# Nanobody swaps against a YdhG-like domain-containing protein

The target was a YdhG-like domain-containing protein from Actinomycetes.

Target sequence: MTMNRNSEVDAFMETVGHPQKEAVEYLRAVILEAEPELTEQVKWNAPSFCRDGTDRITFQLKSRDVQLIFHRGVAVKDDAATFSFEDPSGLLKWRTADRGLVTFKDLDDIKAHEEAFVGLVGRWVRA

Starting nanobody (numbered sequentially, like the target): DVQLQASGGGSVQAGGSLRLSCVASQNTSSLFAMGWYRQVPGSQRERVALIVGAITGYAGSVEGRFTISRDNAKNSIYLQMNNLKPEDSAVYYCRALLRPLYWGQGTQVTVSS

Co-folded model of the target and the binder:
Amino acid sequence: MTMNRNSEVDAFMETVGHPQKEAVEYLRAVILEAEPELTEQVKWNAPSFCRDGTDRITFQLKSRDVQLIFHRGVAVKDDAATFSFEDPSGLLKWRTADRGLVTFKDLDDIKAHEEAFVGLVGRWVRA
Amino acid sequence: DVQLQASGGGSVQAGGSLRLSCVASQNTSSLFAMGWYRQVPGSQRERVALIVGAITGYAGSVEGRFTISRDNAKNSIYLQMNNLKPEDSAVYYCRALLRPLYWGQGTQVTVSS
Repeated sequence: MTMNRNSEVDAFMETVGHPQKEAVEYLRAVILEAEPELTEQVKWNAPSFCRDGTDRITFQLKSRDVQLIFHRGVAVKDDAATFSFEDPSGLLKWRTADRGLVTFKDLDDIKAHEEAFVGLVGRWVRA
Repeated sequence: DVQLQASGGGSVQAGGSLRLSCVASQNTSSLFAMGWYRQVPGSQRERVALIVGAITGYAGSVEGRFTISRDNAKNSIYLQMNNLKPEDSAVYYCRALLRPLYWGQGTQVTVSS
């Protein structure tokens, strides 16, 4: 079984009022299809994708843009200052040494960068 | 959980067209995300088309030539394949993306030069 669908996330998304909800759901489907080892849950009032018990990628739904936070969970990591990750796509905009933001303006923007984004996701969740 | 049956494959000369059909055992309006995949023996499955709600997406190699559509009244999705090329030859599968994995039997498409 390679699909990690969670019915609680489905139910949460039915209640979401985001102006680009379909684009959020498109990207959710793309992430889960590309990385079958990820699981999903609702955290911080958004869909969040987990690997090995740690949330790694979480939607940010407070912006009208489609945004994802790439991170290493809730706890401040002792090695945050030495963490290194290379993003040749340029999609990831760093907020801290180990936390970054990916922003898409709309669905056309997602489609234009989908291949690069999927590559970024795969490299990130293994880092 | 959900069973999907692909059909409509066959042999066609390059430049020709085929329309694949996929019938679901459940109401497709509840499936939300569905897709078409293809596989050549010895290779990994490749997604060629995706439909999420009303939104469609395509692999670059088929964009402009293939069209995915959904008919919820018939619990079906379709793949219209135009201007077929020999490299489109593969077994084609349909799938509900946010459901447990089930590949089932695919439908063979063979495009001759």

All structures and binding outcomes here were predicted by computation, and none was measured.

## G57->N

After G57->N, the binder was predicted to hold the target more loosely than the template, meaning the best design so far (here, the starting nanobody). G57, in CDR2, had only grazed target Y26. With asparagine, the complex could not be placed reliably, so the cause is uncertain. There may be little room for a side chain here.

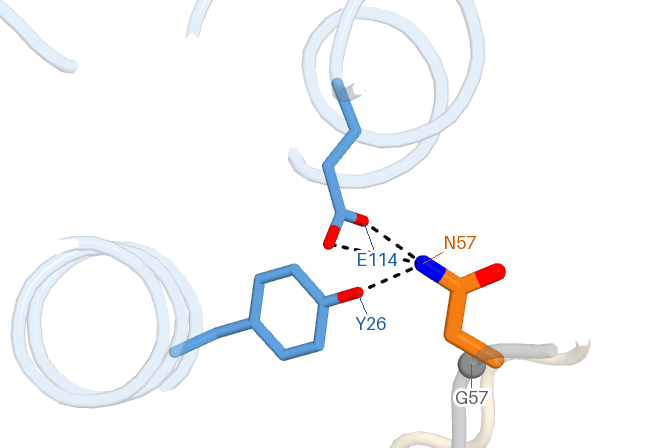
G57->N near target Y26 and E114, with the old side chain in gray, the new one in orange and target residues in blue. The close-ups each come from a single predicted structure, whose polar contacts are dashed; some don't hold up in repeat predictions, and the text doesn't count them.

## V52->H + R95->F

For predicted binding, V52->H + R95->F was highly detrimental. V52 in CDR2 had rested against E25 and Y26 on a target helix, while R95 in CDR3 had brushed target M3 and E33. No dependable binding position emerged. Histidine may have crowded the helix, and phenylalanine removed a positive charge near an acidic residue, but the two effects could not be separated.

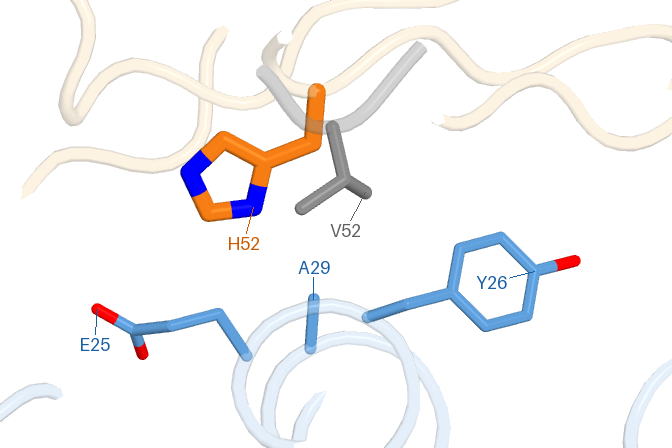
V52->H overlaid on the template's pose, with target E25, Y26 and A29.

## R95->Y + L97->D

Compared with the template, R95->Y + L97->D came out far worse in the prediction, and its placement was uncertain. Both CDR3 residues had lain by target E33, R95 loosely and L97 in direct contact. Removing a positive charge and adding a negative one beside that glutamate plausibly made the pairing unfavorable.

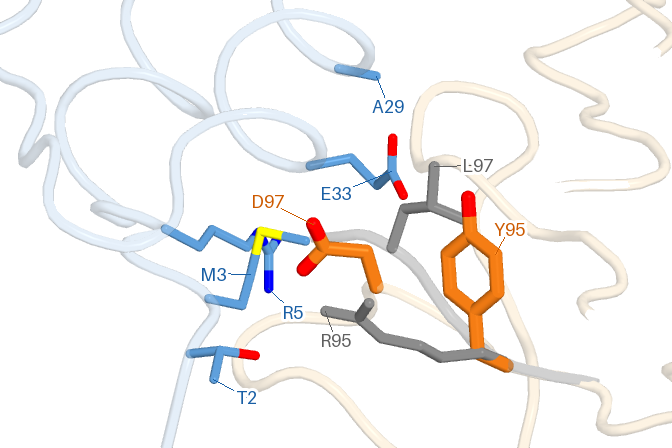
R95->Y + L97->D overlaid on the template's pose, with target M3, R5, A29 and E33.

## V52->Y

With V52->Y alone, the modelled grip was much looser than the template's. The valine's contacts with target E25 and Y26 gave way to an unreliable pose. This swap and the earlier histidine both put a ring where a compact side chain had met the helix, which suggests that space is limited.

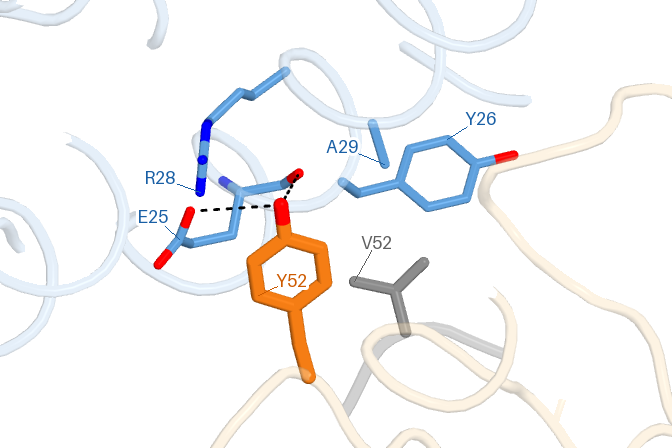
V52->Y beside target E25, Y26, R28 and A29.

## I55->R + P100->W

The pair I55->R + P100->W did great harm to predicted binding. I55 in CDR2 had nestled among target E22, Y26 and L107, and P100 in CDR3 had just reached target M1. The design found no convincing position. A long, charged arginine may suit that partly hydrophobic patch poorly, though the bulky tryptophan could equally have been responsible.

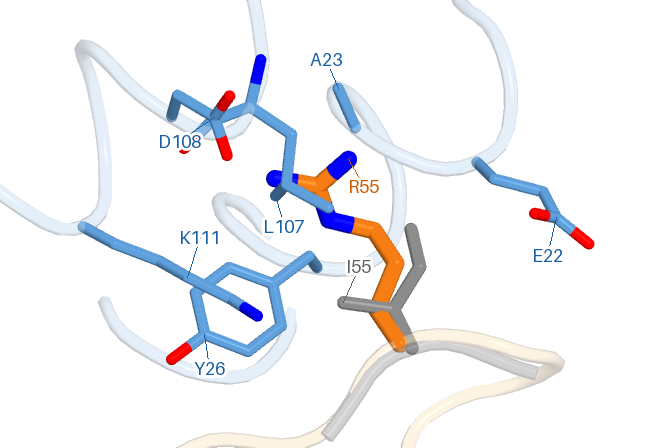
I55->R overlaid on the template's pose, with target E22, Y26, L107 and K111.

## T56->W

The prediction put T56->W below the template. T56 in CDR2 had hydrogen-bonded to target K111 through its backbone. Tryptophan keeps those backbone atoms, yet the complex became uncertain. The old contact does not explain this, although a large ring might have disturbed the loop.

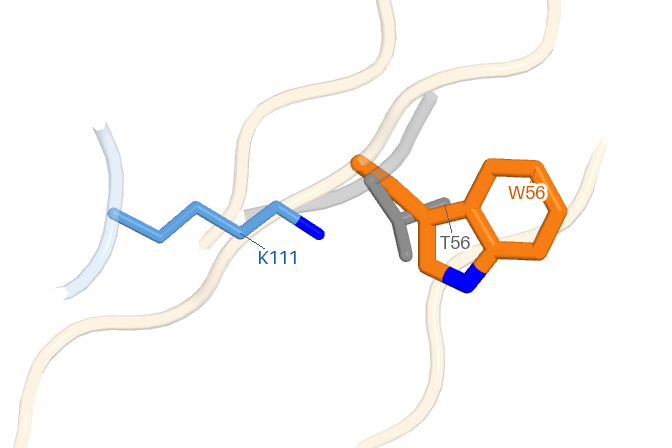
T56->W overlaid on the template's pose, with target K111.

## I55->H

After I55->H, the binder was expected to hold on less tightly than the template. No trustworthy arrangement replaced the isoleucine's contacts with target E22, Y26 and L107. Like arginine, histidine is more polar than isoleucine, so the patch probably prefers an aliphatic side chain.

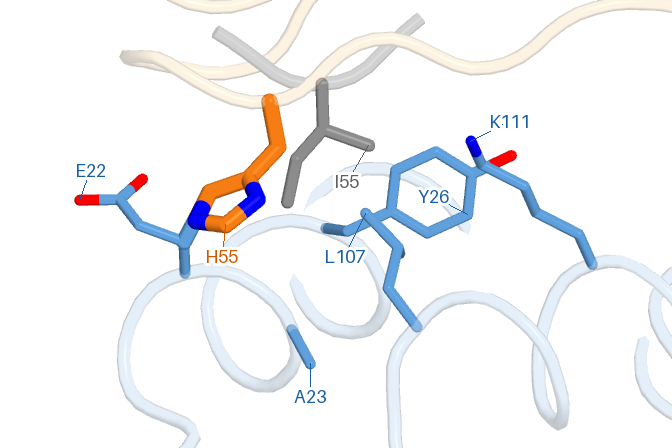
I55->H among target E22, Y26, L107 and K111.

## R99->N

For predicted binding, R99->N was beneficial, and this design became the template. R99 in CDR3 had placed a positive charge close to R5 in the target's N-terminal loop. The neutral asparagine made no persistent contact in this design, so the gain probably came from relieving repulsion. Elsewhere, binder F32 picked up contacts with target R5 and A29, while binder L98 lost touch with A29.

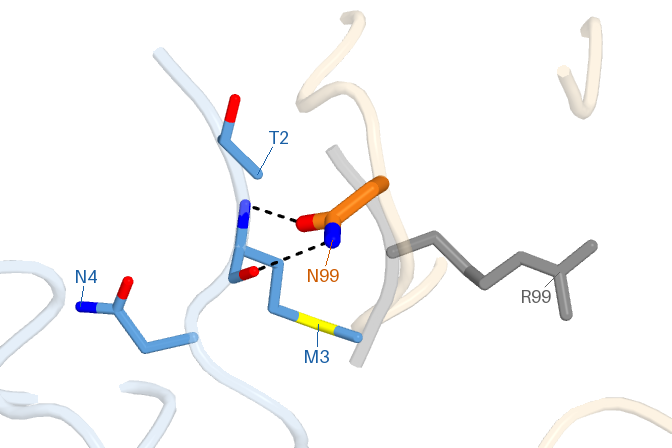
R99->N near target T2, M3 and N4, with the old binder overlaid on the variant's pose.

## L50->V + I55->P

Against the new template, L50->V + I55->P was computed to be far worse. Both CDR2 residues had touched target Y26, with I55 also reaching E22 and L107. The complex could no longer be modelled with confidence. Valine shortens the reach of position 50 and proline constrains the backbone at 55, and either could have unseated the loop.

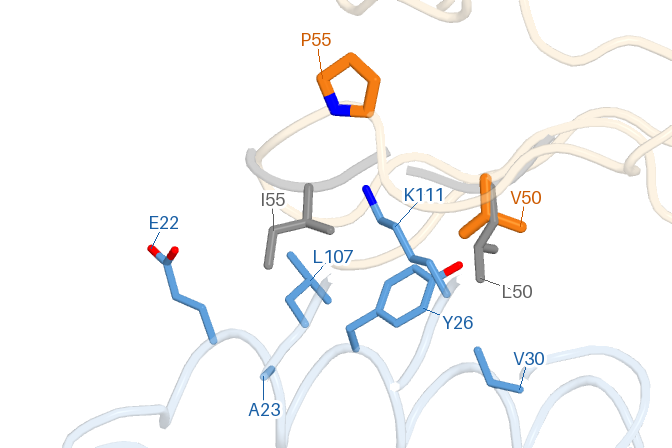
L50->V + I55->P overlaid on the template's pose, with target E22, Y26, V30 and L107.

## I55->V + P100->A

After I55->V + P100->A, the binder was predicted to hold the target much more tightly than the template, and both swaps were carried forward. V55 kept the isoleucine's contacts with target E22, Y26 and L107. A100 settled against target M1, which proline had only skimmed.

The surrounding contacts shifted too. Binder L50 reached target E33, binder R95 hydrogen-bonded to the E33 backbone, and binder L97 moved from E33 to target L32. Binder R47 lost its salt bridge to E33, and binder L98 stopped packing against target R5. A smaller residue at 55 or a freer CDR3 backbone may have allowed a better seating, but neither swap was tested alone.

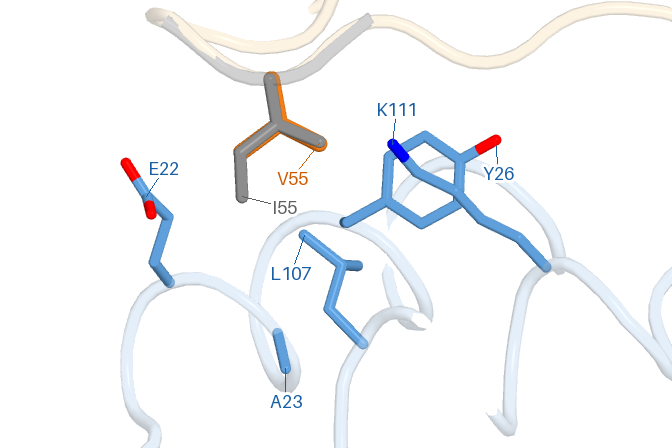
I55->V among target E22, Y26, L107 and K111.

## G57->D

For modelled binding, G57->D was strongly detrimental. The glycine had made only glancing contact with target Y26, and the aspartate design had no reliable pose. As with asparagine, adding a side chain may have crowded or strained CDR2. A negative charge near target E114 could have added to the cost.

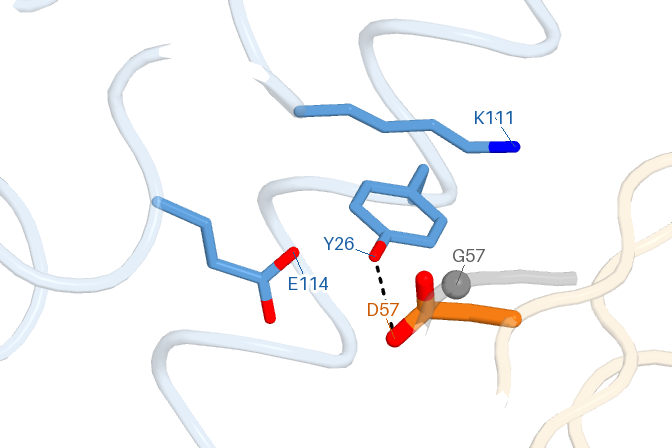
G57->D near target Y26, K111 and E114.

## F32->D + L98->Y

The computed result for F32->D + L98->Y fell far below the template's. F32 in CDR1 had covered target R5, E25, R28 and A29. Aspartate kept only R5, with which it formed a salt bridge. In CDR3, tyrosine lost the backbone hydrogen bond from position 98 to R5 and hardly met that residue.

Binder N99 also lost a backbone hydrogen bond with R5, and binder Y102 left target M1. The new salt bridge apparently could not make up for these losses, though the blame could not be assigned to one swap.

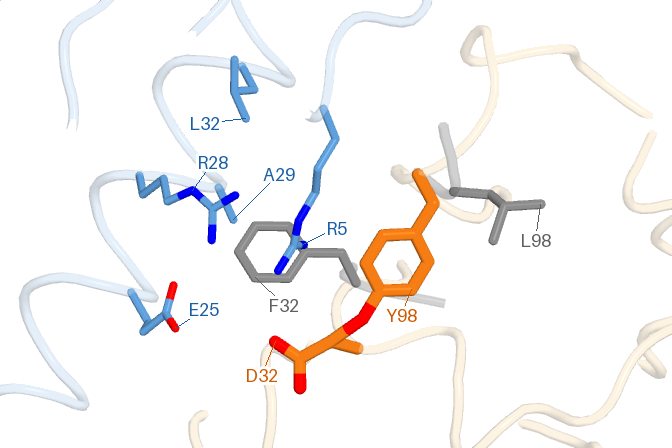
F32->D + L98->Y with target R5, E25, R28, A29 and L32.

## G57->Y + Y102->F

With G57->Y + Y102->F, the predicted hold was much weaker than the template's, and the placement was unreliable. G57 had sat at the edge of target Y26, while Y102 in CDR3 had leaned on target M1. The swap at 102 removed just a hydroxyl. Given the other results at 57, the added ring there was the likelier cause, although it was not isolated.

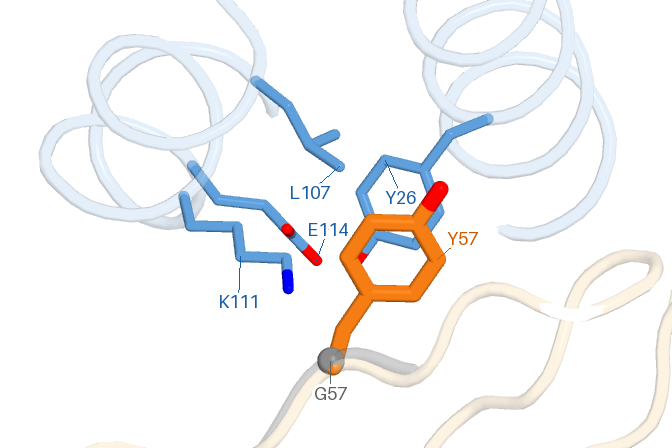
G57->Y overlaid on the template's pose, with target Y26, L107, K111 and E114.

## L50->F

L50->F was very damaging to predicted binding. Phenylalanine kept the leucine's contacts with target Y26, V30 and E33 and added A29. Binder R47 regained its salt bridge to E33, but binder N99 lost a backbone hydrogen bond with target N4. The larger ring may have shifted the binder at the expense of CDR3. Touching more of the helix did not amount to a better fit.

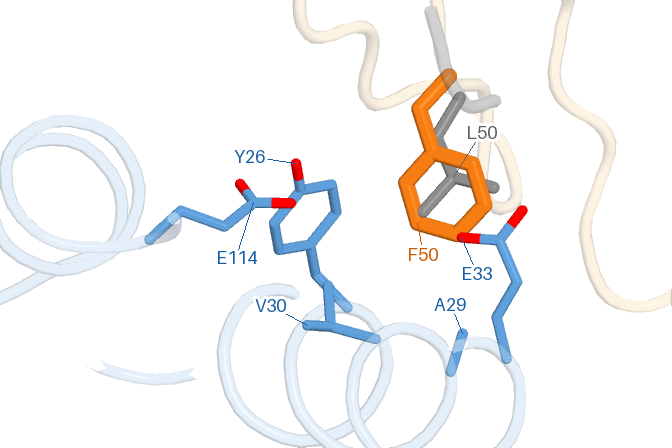
L50->F against target Y26, A29, V30 and E33.

## F32->W

Relative to the template, F32->W was modelled as far worse. Tryptophan met the same target residues as phenylalanine: R5, E25, R28 and A29. The differences lay elsewhere, largely reversing the shift seen with I55->V + P100->A. Binder L50 lost target E33, binder R95 lost its bond to the E33 backbone, and binder L97 moved from target L32 back to E33. The binder's R47 again bridged to E33, and its L98 again lay against R5. The extra bulk may have forced the earlier seating.

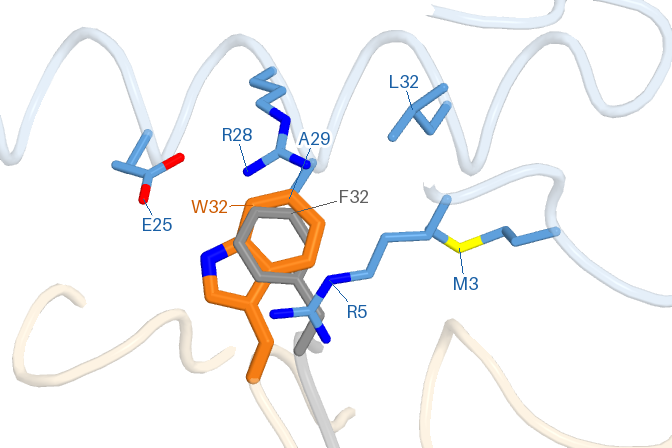
F32->W with target R5, E25, R28, A29 and L32.

## F32->L

After F32->L, the binder was expected to hold on more tightly than the template, which this design replaced. Leucine kept contact with target R5 and R28 but gave up E25 and A29. The lost contacts do not explain the gain. Taken with the tryptophan and aspartate designs, the result suggests that a medium-sized hydrophobic side chain fits best against the aliphatic parts of these arginines.

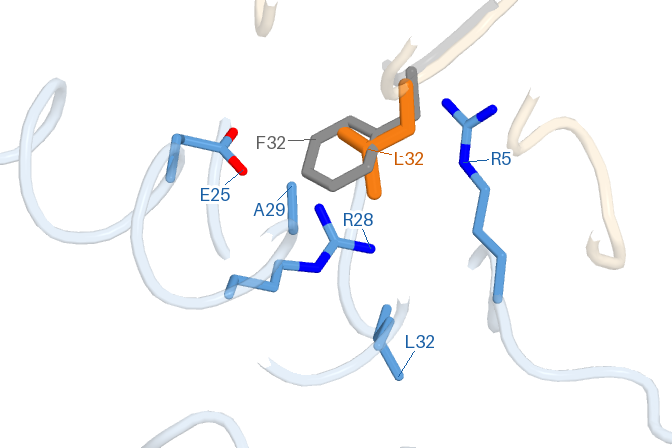
F32->L with target R5, E25, R28 and A29.

## L50->S

For predicted binding, L50->S was severely detrimental. In this template, L50 had lain against target V30 and E33, and with serine no credible pose was found. A small polar residue probably left that surface uncovered. Since phenylalanine and the design containing valine also fared badly, the position seems to need both leucine's size and its hydrophobicity.

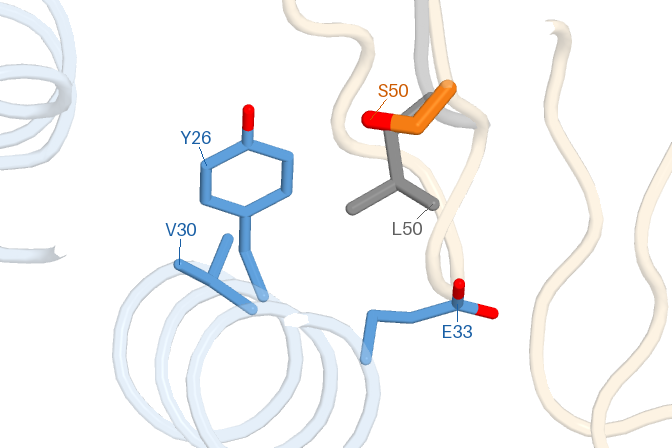
L50->S overlaid on the template's pose, with target Y26, V30 and E33.

## What the predictions favor

The best design carried F32->L + I55->V + R99->N + P100->A. It was predicted to bind far better than the starting nanobody, with a confidently modelled interface.

Final sequence: DVQLQASGGGSVQAGGSLRLSCVASQNTSSLLAMGWYRQVPGSQRERVALIVGAVTGYAGSVEGRFTISRDNAKNSIYLQMNNLKPEDSAVYYCRALLNALYWGQGTQVTVSS

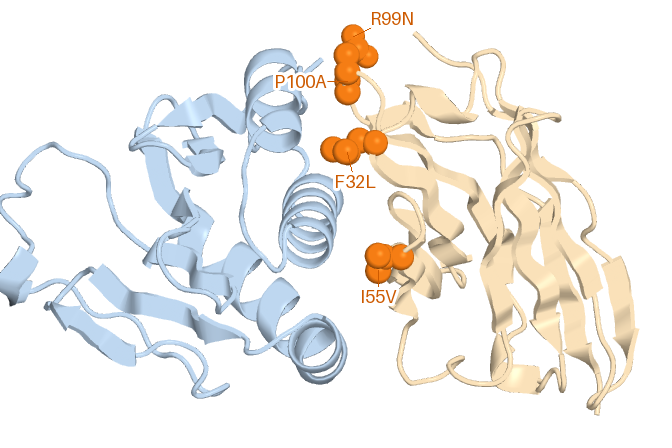
The final complex, with the target in pale blue, the binder in pale orange and the side chains that differ from the start as orange spheres.

Along the target's helices, the predictions favored small to medium aliphatic side chains. Binder L50 covered target V30 and E33, V52 met target Y26 and A29, and V55 met target E22, Y26 and L107. Binder L97 touched target L32, while the binder's own L32 lay against target R5 and R28.

The acidic residues were matched with polar or positive partners. In the final model, target E33 took a hydrogen bond from framework Y37, plus a salt bridge and a hydrogen bond to its backbone from binder R95. Framework R47 paired with target E114, and the backbone of binder T56 bonded to target K111.

The target's N-terminal loop was held largely through backbone hydrogen bonds, from binder S30 and L98 to R5 and from binder N99 to N4 and R5. Binder A100 and Y102 rested on target M1, and binder L101 lay against target N4, E33 and P36. A neutral residue was favored at 99, and alanine at 100 was favored at least in combination with V55.

The predictions argued against a positive charge at binder position 99, tryptophan at 32 or 56, rings at 50 or 52, polar residues at 50 or 55, and every replacement tried for G57. On the weaker evidence of paired swaps, they also disfavored losing R95 or placing an acid near target E33. Modest side chains that preserved the overall fit did better than larger ones that added contacts.